Refining a nanobody against ribosomal protein bS6

The target is small ribosomal subunit protein bS6 from a Chloroflexota bacterium: MRDYELVLLVSPQVADEDVPGVMAKVTEYVADRGGEVGKVNPWGRRRLAYHIDDFEEATYVQANFKLDPEHTKQLVANLEISEDVIRHLLVKIDS

The starting nanobody, numbered sequentially along its chain: EVQLVESGGGVVQPGGSLRLSCVASRIISSLEFMAWYRQTPGNQRDWLATILRDGFAGYADSVKGRFTVSRDNAKNTVYLQMNSLRPEDTALYYCRDLEGGYWGQGTLVTVSS

Every structure and effect on binding described here comes from computation, not experiment.

Problem: What does E32W, in the binder's CDR1, do to the starting design?

Solution: Computed binding drops sharply. Glu32 has no steady contact with the target, and with tryptophan there the nanobody cannot be placed reliably. No lost contact explains this, and the starting design remains the incumbent.

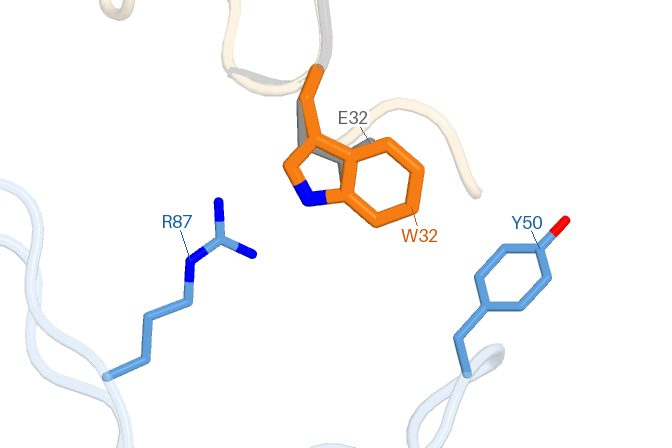
E32W overlaid on the earlier pose near target Tyr50 and Arg87, with the old side chain gray, the new one orange and target residues blue. Dashes in these pictures mark polar contacts in a single prediction; the text counts only contacts that most of the models share.

Problem: How does F33M+L52W+G58S, spanning CDR1 and CDR2, compare?

Solution: The modelled interface improves, making this mutant the incumbent. The pose shifts, and binder position 33 trades the target's Leu89 for Tyr60. Trp52 keeps leucine's contacts with target Trp43 and Tyr60 and adds Arg46, whose flat guanidinium group suits a broad ring. Ser58 rests against Trp43, which glycine only grazed.

Elsewhere, binder Arg96 gains a salt bridge to target Glu5 and binder Leu98 reaches Trp43, while the binder's Trp47 and Phe56 give up some packing. No one substitution can claim the gain.

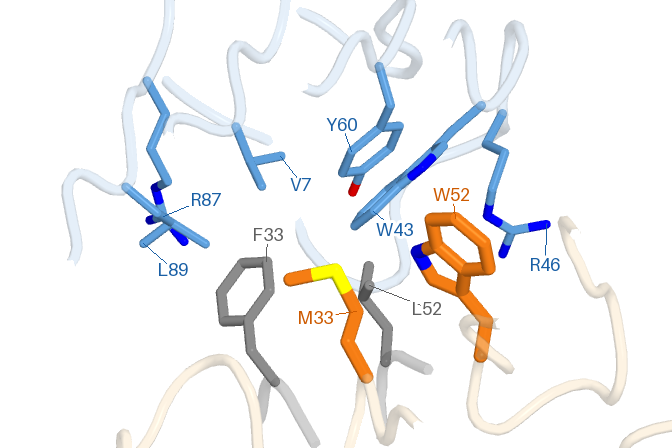
L52W and F33M with target Trp43, Arg46, Tyr60 and Leu89.

Problem: What happens with E32I+S58G?

Solution: This mutant scores far below the incumbent and has no dependable pose. Binder Glu32 only brushes target Arg46 and Ala49, whereas Ser58 packs against the target's Trp43. Losing serine's side chain may matter, but isoleucine could also be responsible.

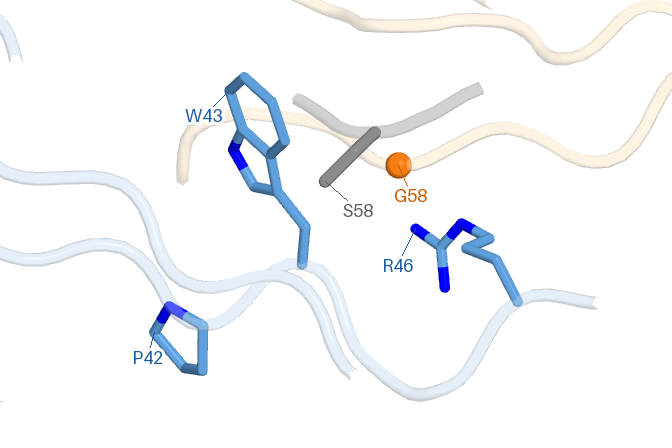
S58G with target Pro42, Trp43 and Arg46.

Problem: Does the binder's CDR2 accept D54Q+F56M+S58F?

Solution: Binding is predicted to be much weaker, and the model settles on no arrangement. Neutral glutamine cannot reproduce Asp54's salt bridge to target Arg46, the ring of Phe56 leaves that same arginine, and phenylalanine at 58 may crowd target Trp43.

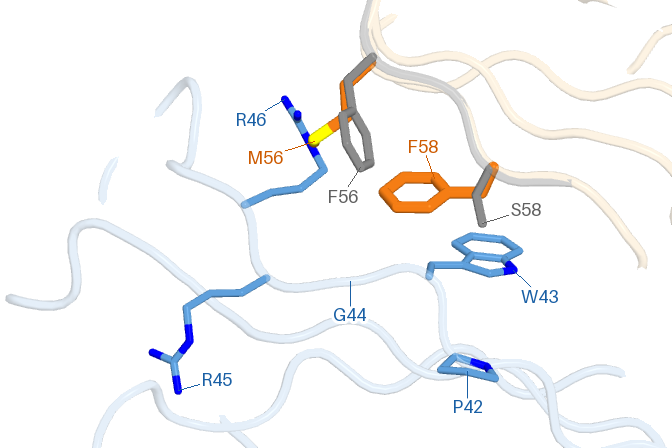
F56M and S58F overlaid on the earlier pose, with target Trp43 and Arg46.

Problem: What about W52F+D54Q?

Solution: The modelled interface deteriorates badly, leaving the pose uncertain. Binder Trp52 spans the target's Trp43, Arg46 and Tyr60, and phenylalanine offers less surface for that job. Asp54's charge disappears too, so both changes plausibly loosen the hold on Arg46.

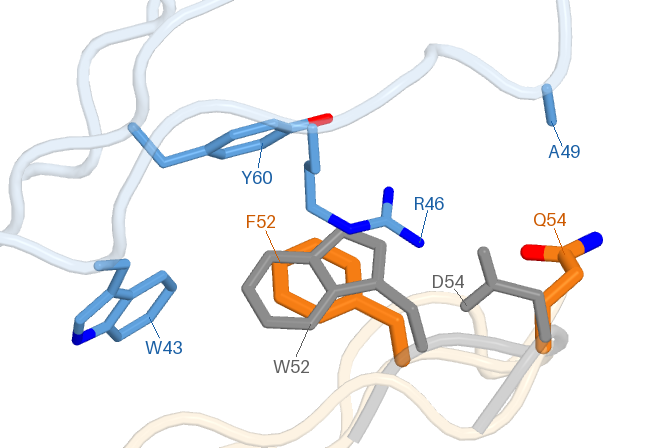
W52F and D54Q with target Trp43, Arg46 and Tyr60.

Problem: How does T50W+W52D+D54E fare?

Solution: Computed binding goes down steeply, with no trustworthy pose. Glutamate preserves the charge at binder position 54, but aspartate at 52 replaces a large ring with a carboxylate ill suited to aromatic packing. Tryptophan may also be too bulky where Thr50 meets target Trp43.

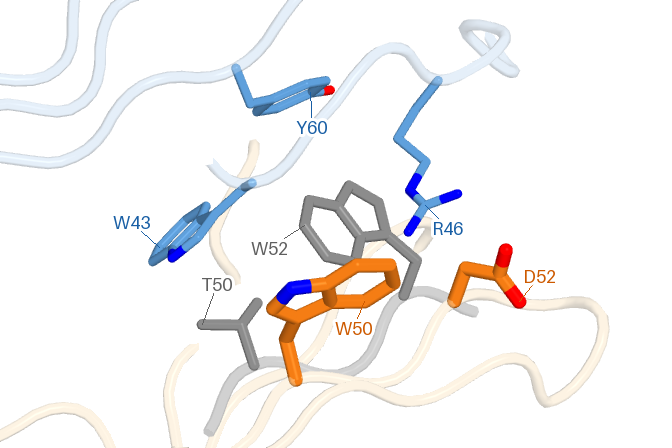
W52D and T50W with target Trp43, Arg46 and Tyr60.

Problem: What comes of E32W+L98F, pairing CDR1 with CDR3?

Solution: The pair is predicted to bind more tightly and becomes the incumbent. Binder Trp32 packs against Leu48 and Ala49, nonpolar residues in a target loop that glutamate hardly reached. Phe98 keeps leucine's contact with target Trp43, now ring against ring. Binder Met33 also reaches Trp43, while Glu99 loses its salt bridge to target Arg87.

E32W alone hurt the starting design, so its effect apparently depends on the shifted pose, on Phe98, or on both.

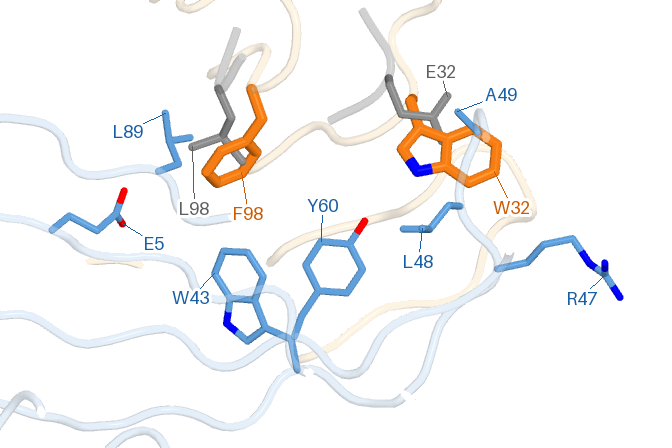
L98F and E32W with target Trp43, Leu48 and Ala49.

Problem: What is the effect of D54I+R96Y+F98L?

Solution: It is predicted to impair binding severely, and no reliable pose emerges. The binder forfeits two salt bridges, Asp54 to target Arg46 and Arg96 to target Glu5. Leucine served at 98 in earlier incumbents, making the lost charges likelier culprits.

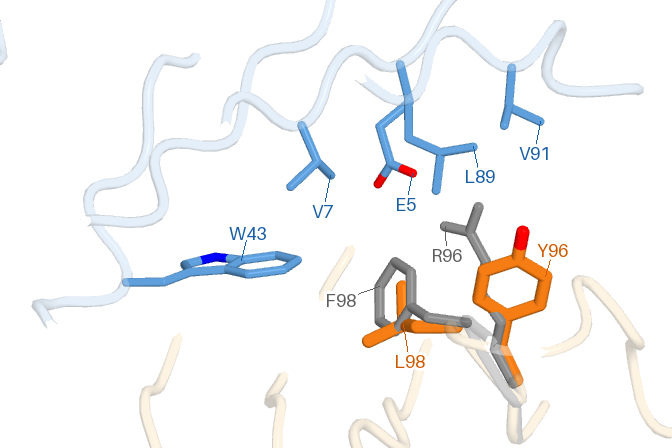
F98L and R96Y overlaid on the earlier pose, with target Glu5 and Trp43.

Problem: Can D54L+F56L work in CDR2?

Solution: The mutant scores far lower and lacks a convincing pose. Both original side chains engage target Arg46, one by charge and one by packing, and leucines supply neither a charge nor a flat ring.

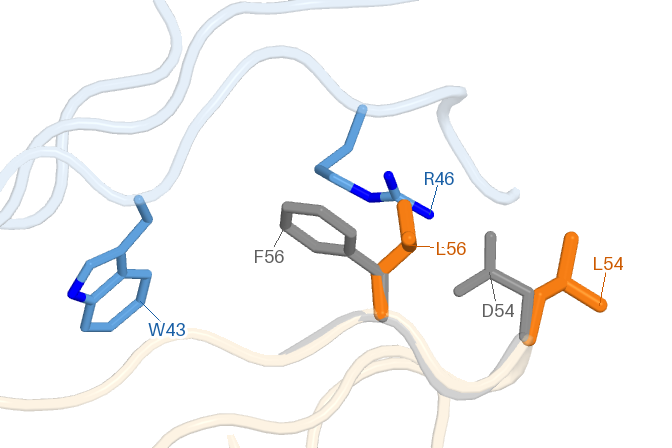
F56L and D54L overlaid on the earlier pose, with target Trp43 and Arg46.

Problem: What does R96Y do alone?

Solution: Computed binding falls a long way, and the pose becomes unreliable. Uncharged tyrosine cannot replace binder Arg96's salt bridge to Glu5, on a target strand, which suggests that this pairing anchors CDR3.

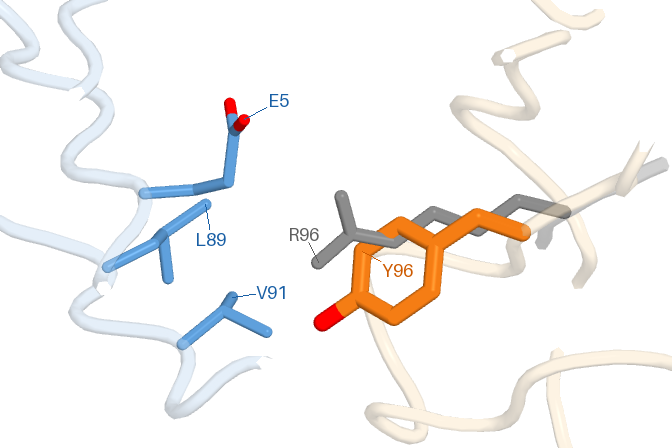
R96Y with target Glu5, Leu89 and Val91.

Problem: How does the binder respond to S58G+F98G?

Solution: Much weaker binding is predicted, with no settled pose. Both binder residues pack against target Trp43, and Ser58 also hydrogen-bonds to the backbone of target Pro42. Glycines remove both side chains and may loosen their loops.

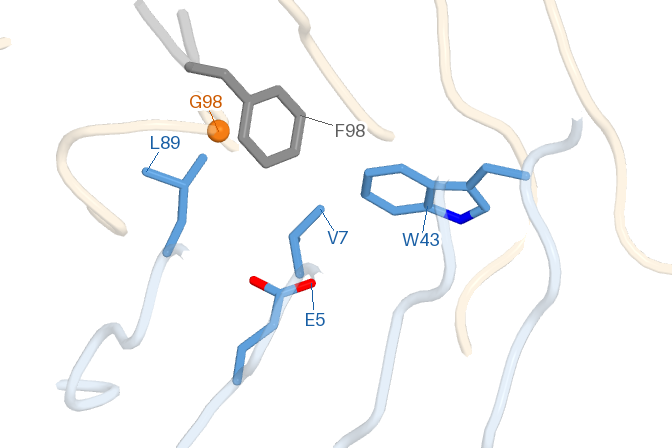
F98G with target Val7, Trp43 and Leu89.

Problem: And D54L+F98V?

Solution: The modelled interface deteriorates greatly, and the binder's placement is uncertain. Leucine cannot form a salt bridge with target Arg46, and valine may be too short to cover target Trp43 as Phe98 does.

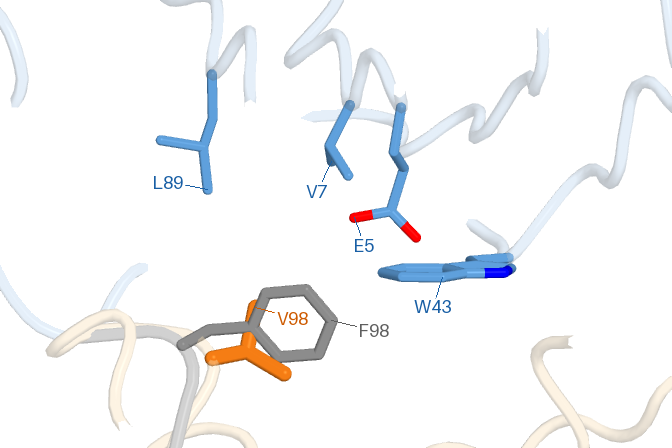
F98V overlaid on the earlier pose, with target Val7, Trp43 and Leu89.

Problem: Where does R96N leave the design?

Solution: It scores far below the incumbent. Short, neutral Asn96 loses the salt bridge to target Glu5 and finds no steady partner. The pose shifts, moving binder Trp32 from the target's Leu48 and Ala49 to Tyr60, and new framework contacts with target Asn64 and Lys66 do not compensate. Polarity alone seems insufficient at 96.

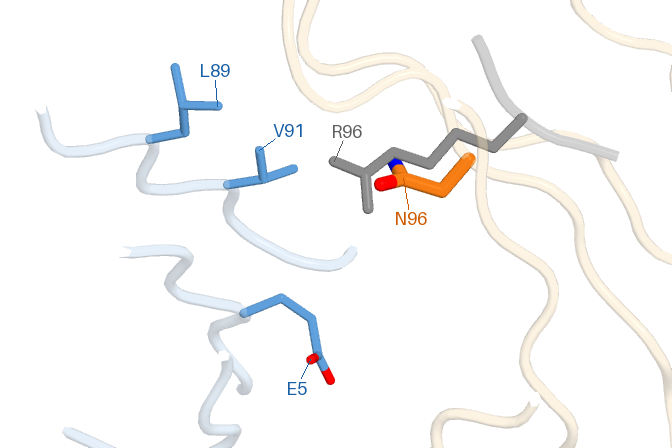
R96N with target Glu5, Leu89 and Val91.

Problem: What follows from S58D?

Solution: Computed binding goes down heavily, and no credible pose remains. Binder Ser58's hydroxyl can donate a hydrogen bond to the backbone of target Pro42. Aspartate cannot, and its charge is probably unwelcome against target Trp43.

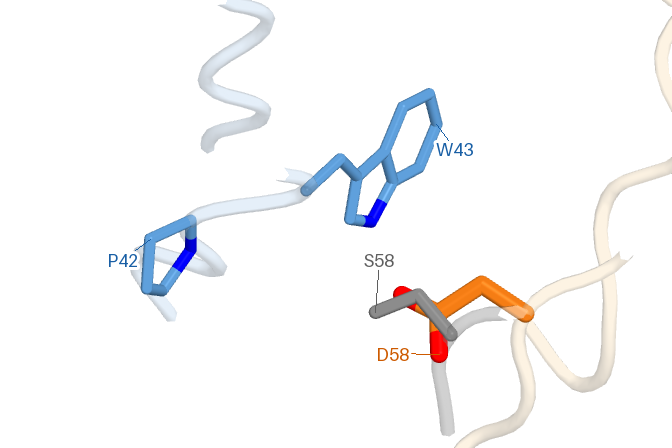
S58D with target Pro42 and Trp43.

Problem: Does the extra hydroxyl of F98Y matter?

Solution: It is predicted to impair binding greatly. Binder Tyr98 still packs against target Trp43, so the contacts do not explain the drop. Perhaps the hydroxyl lacks room or a partner.

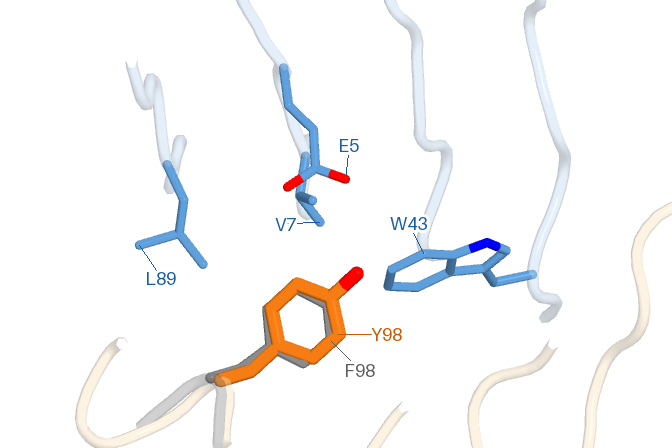
F98Y with target Glu5, Val7, Trp43 and Leu89.

Problem: How does W32Q+D54S+F98I compare?

Solution: This mutant scores below the incumbent. Binder Gln32 only skims target Ala49, giving up tryptophan's packing on the loop. Ser54 holds target Arg46 by a hydrogen bond instead of a salt bridge. Ile98 still touches target Trp43, but binder Met33 no longer does. New hydrogen bonds from the binder's Gln44 and Ser58 apparently cannot cover the losses.

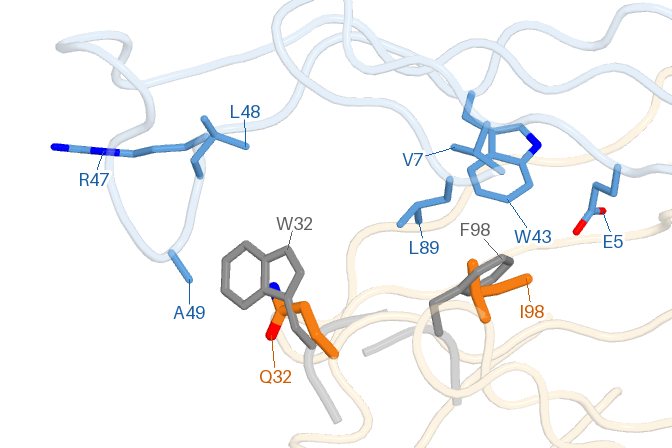
F98I and W32Q with target Trp43, Leu48 and Ala49.

Problem: What happens with W32M+T50E?

Solution: The modelled interface deteriorates sharply, with no dependable pose. Methionine offers the target's Leu48 and Ala49 less surface than tryptophan, while glutamate puts a charge where binder Thr50 packs against target Trp43. Either could be costly.

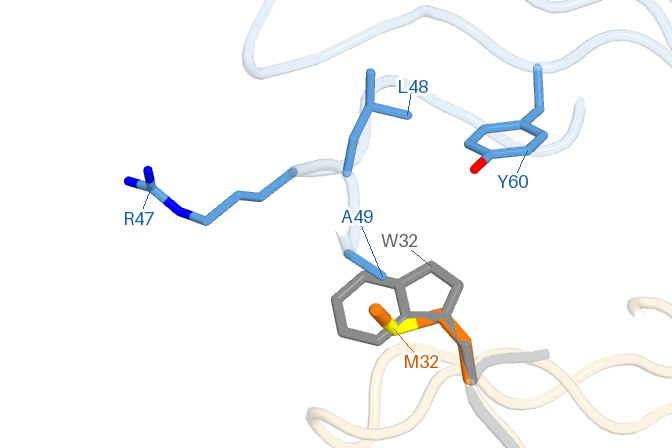
W32M overlaid on the earlier pose, with target Leu48, Ala49 and Tyr60.

Problem: What does W52I+F56M do?

Solution: The pair is predicted to bind far more weakly and cannot be positioned with confidence. Both binder rings that meet target Arg46 are gone, and isoleucine is probably too small to span the target's Trp43, Arg46 and Tyr60.

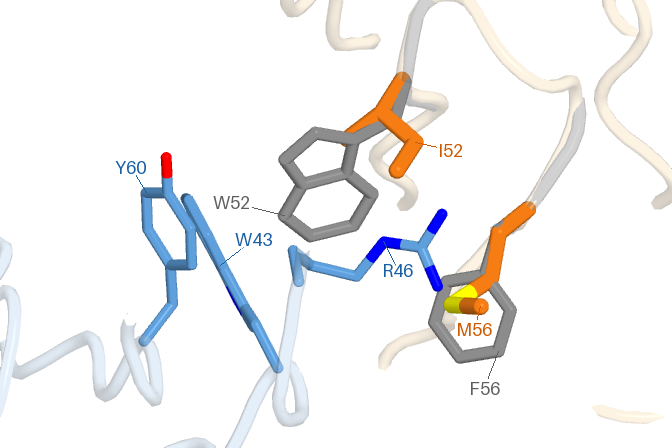
W52I and F56M overlaid on the earlier pose, with target Trp43, Arg46 and Tyr60.

Problem: What about F56M by itself?

Solution: Computed binding goes up, and this mutant becomes the incumbent. Met56 still packs against target Arg46, and its flexibility may let the chains settle closer. Binder Ala57 gains a backbone hydrogen bond to Arg46, Trp32 gains a hydrogen bond to the backbone of target Arg47, and Ser58 switches from the backbone of target Pro42 to that of Trp43. Asp54's salt bridge is lost, so it appears dispensable here. The result also points to W52I as the trouble in the preceding mutant.

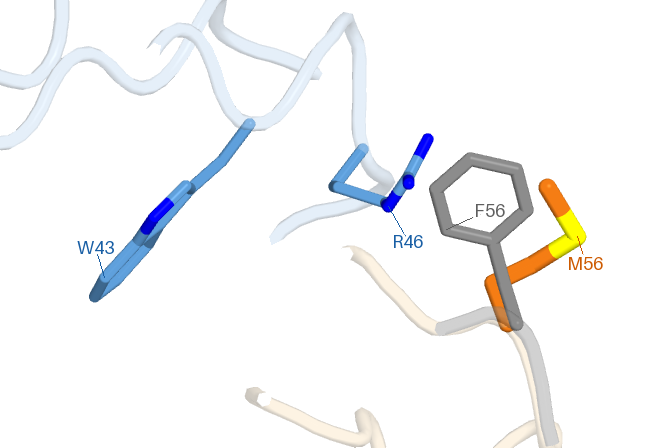
F56M with target Trp43 and Arg46.

The best design carries E32W+F33M+L52W+F56M+G58S+L98F and scores far above the start, with a confidently predicted interface: EVQLVESGGGVVQPGGSLRLSCVASRIISSLWMMAWYRQTPGNQRDWLATIWRDGMASYADSVKGRFTVSRDNAKNTVYLQMNSLRPEDTALYYCRDFEGGYWGQGTLVTVSS

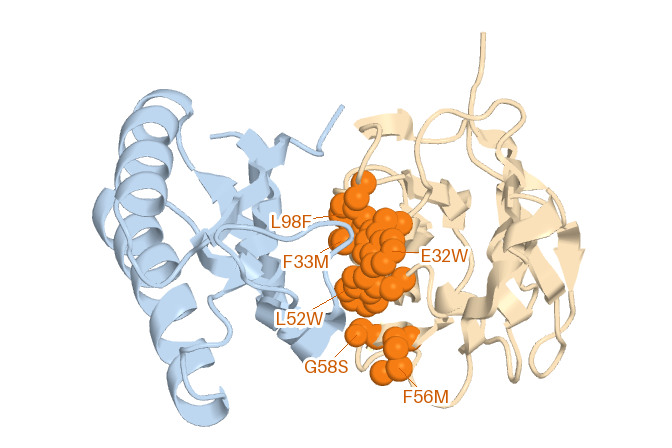
The final complex, with the target pale blue, the binder pale orange and side chains that differ from the start as orange spheres.

The predictions favor a binder that surrounds the target's Trp43, here with Met33, Trp47, Thr50, Trp52, Ser58 and Phe98. They prefer a broad ring at binder position 52, reaching target Arg46 and Tyr60 as well, a small hydrogen-bond donor at 58, and phenylalanine over tyrosine at 98. Target Arg46 is well served by flexible Met56 and hydrogen bonds from Ala57 and Ser58. Target Glu5 calls for the long, positive Arg96, supported by a hydrogen bond from framework Tyr37. In this pose, the target's loop at Leu48 and Ala49 suits tryptophan at binder position 32.

The predictions argue against neutralizing Arg96, shrinking Trp52 or putting acidic side chains against target Trp43. Replacing Asp54 also calls for caution: every mutant that did so scored lower, though none changed it alone.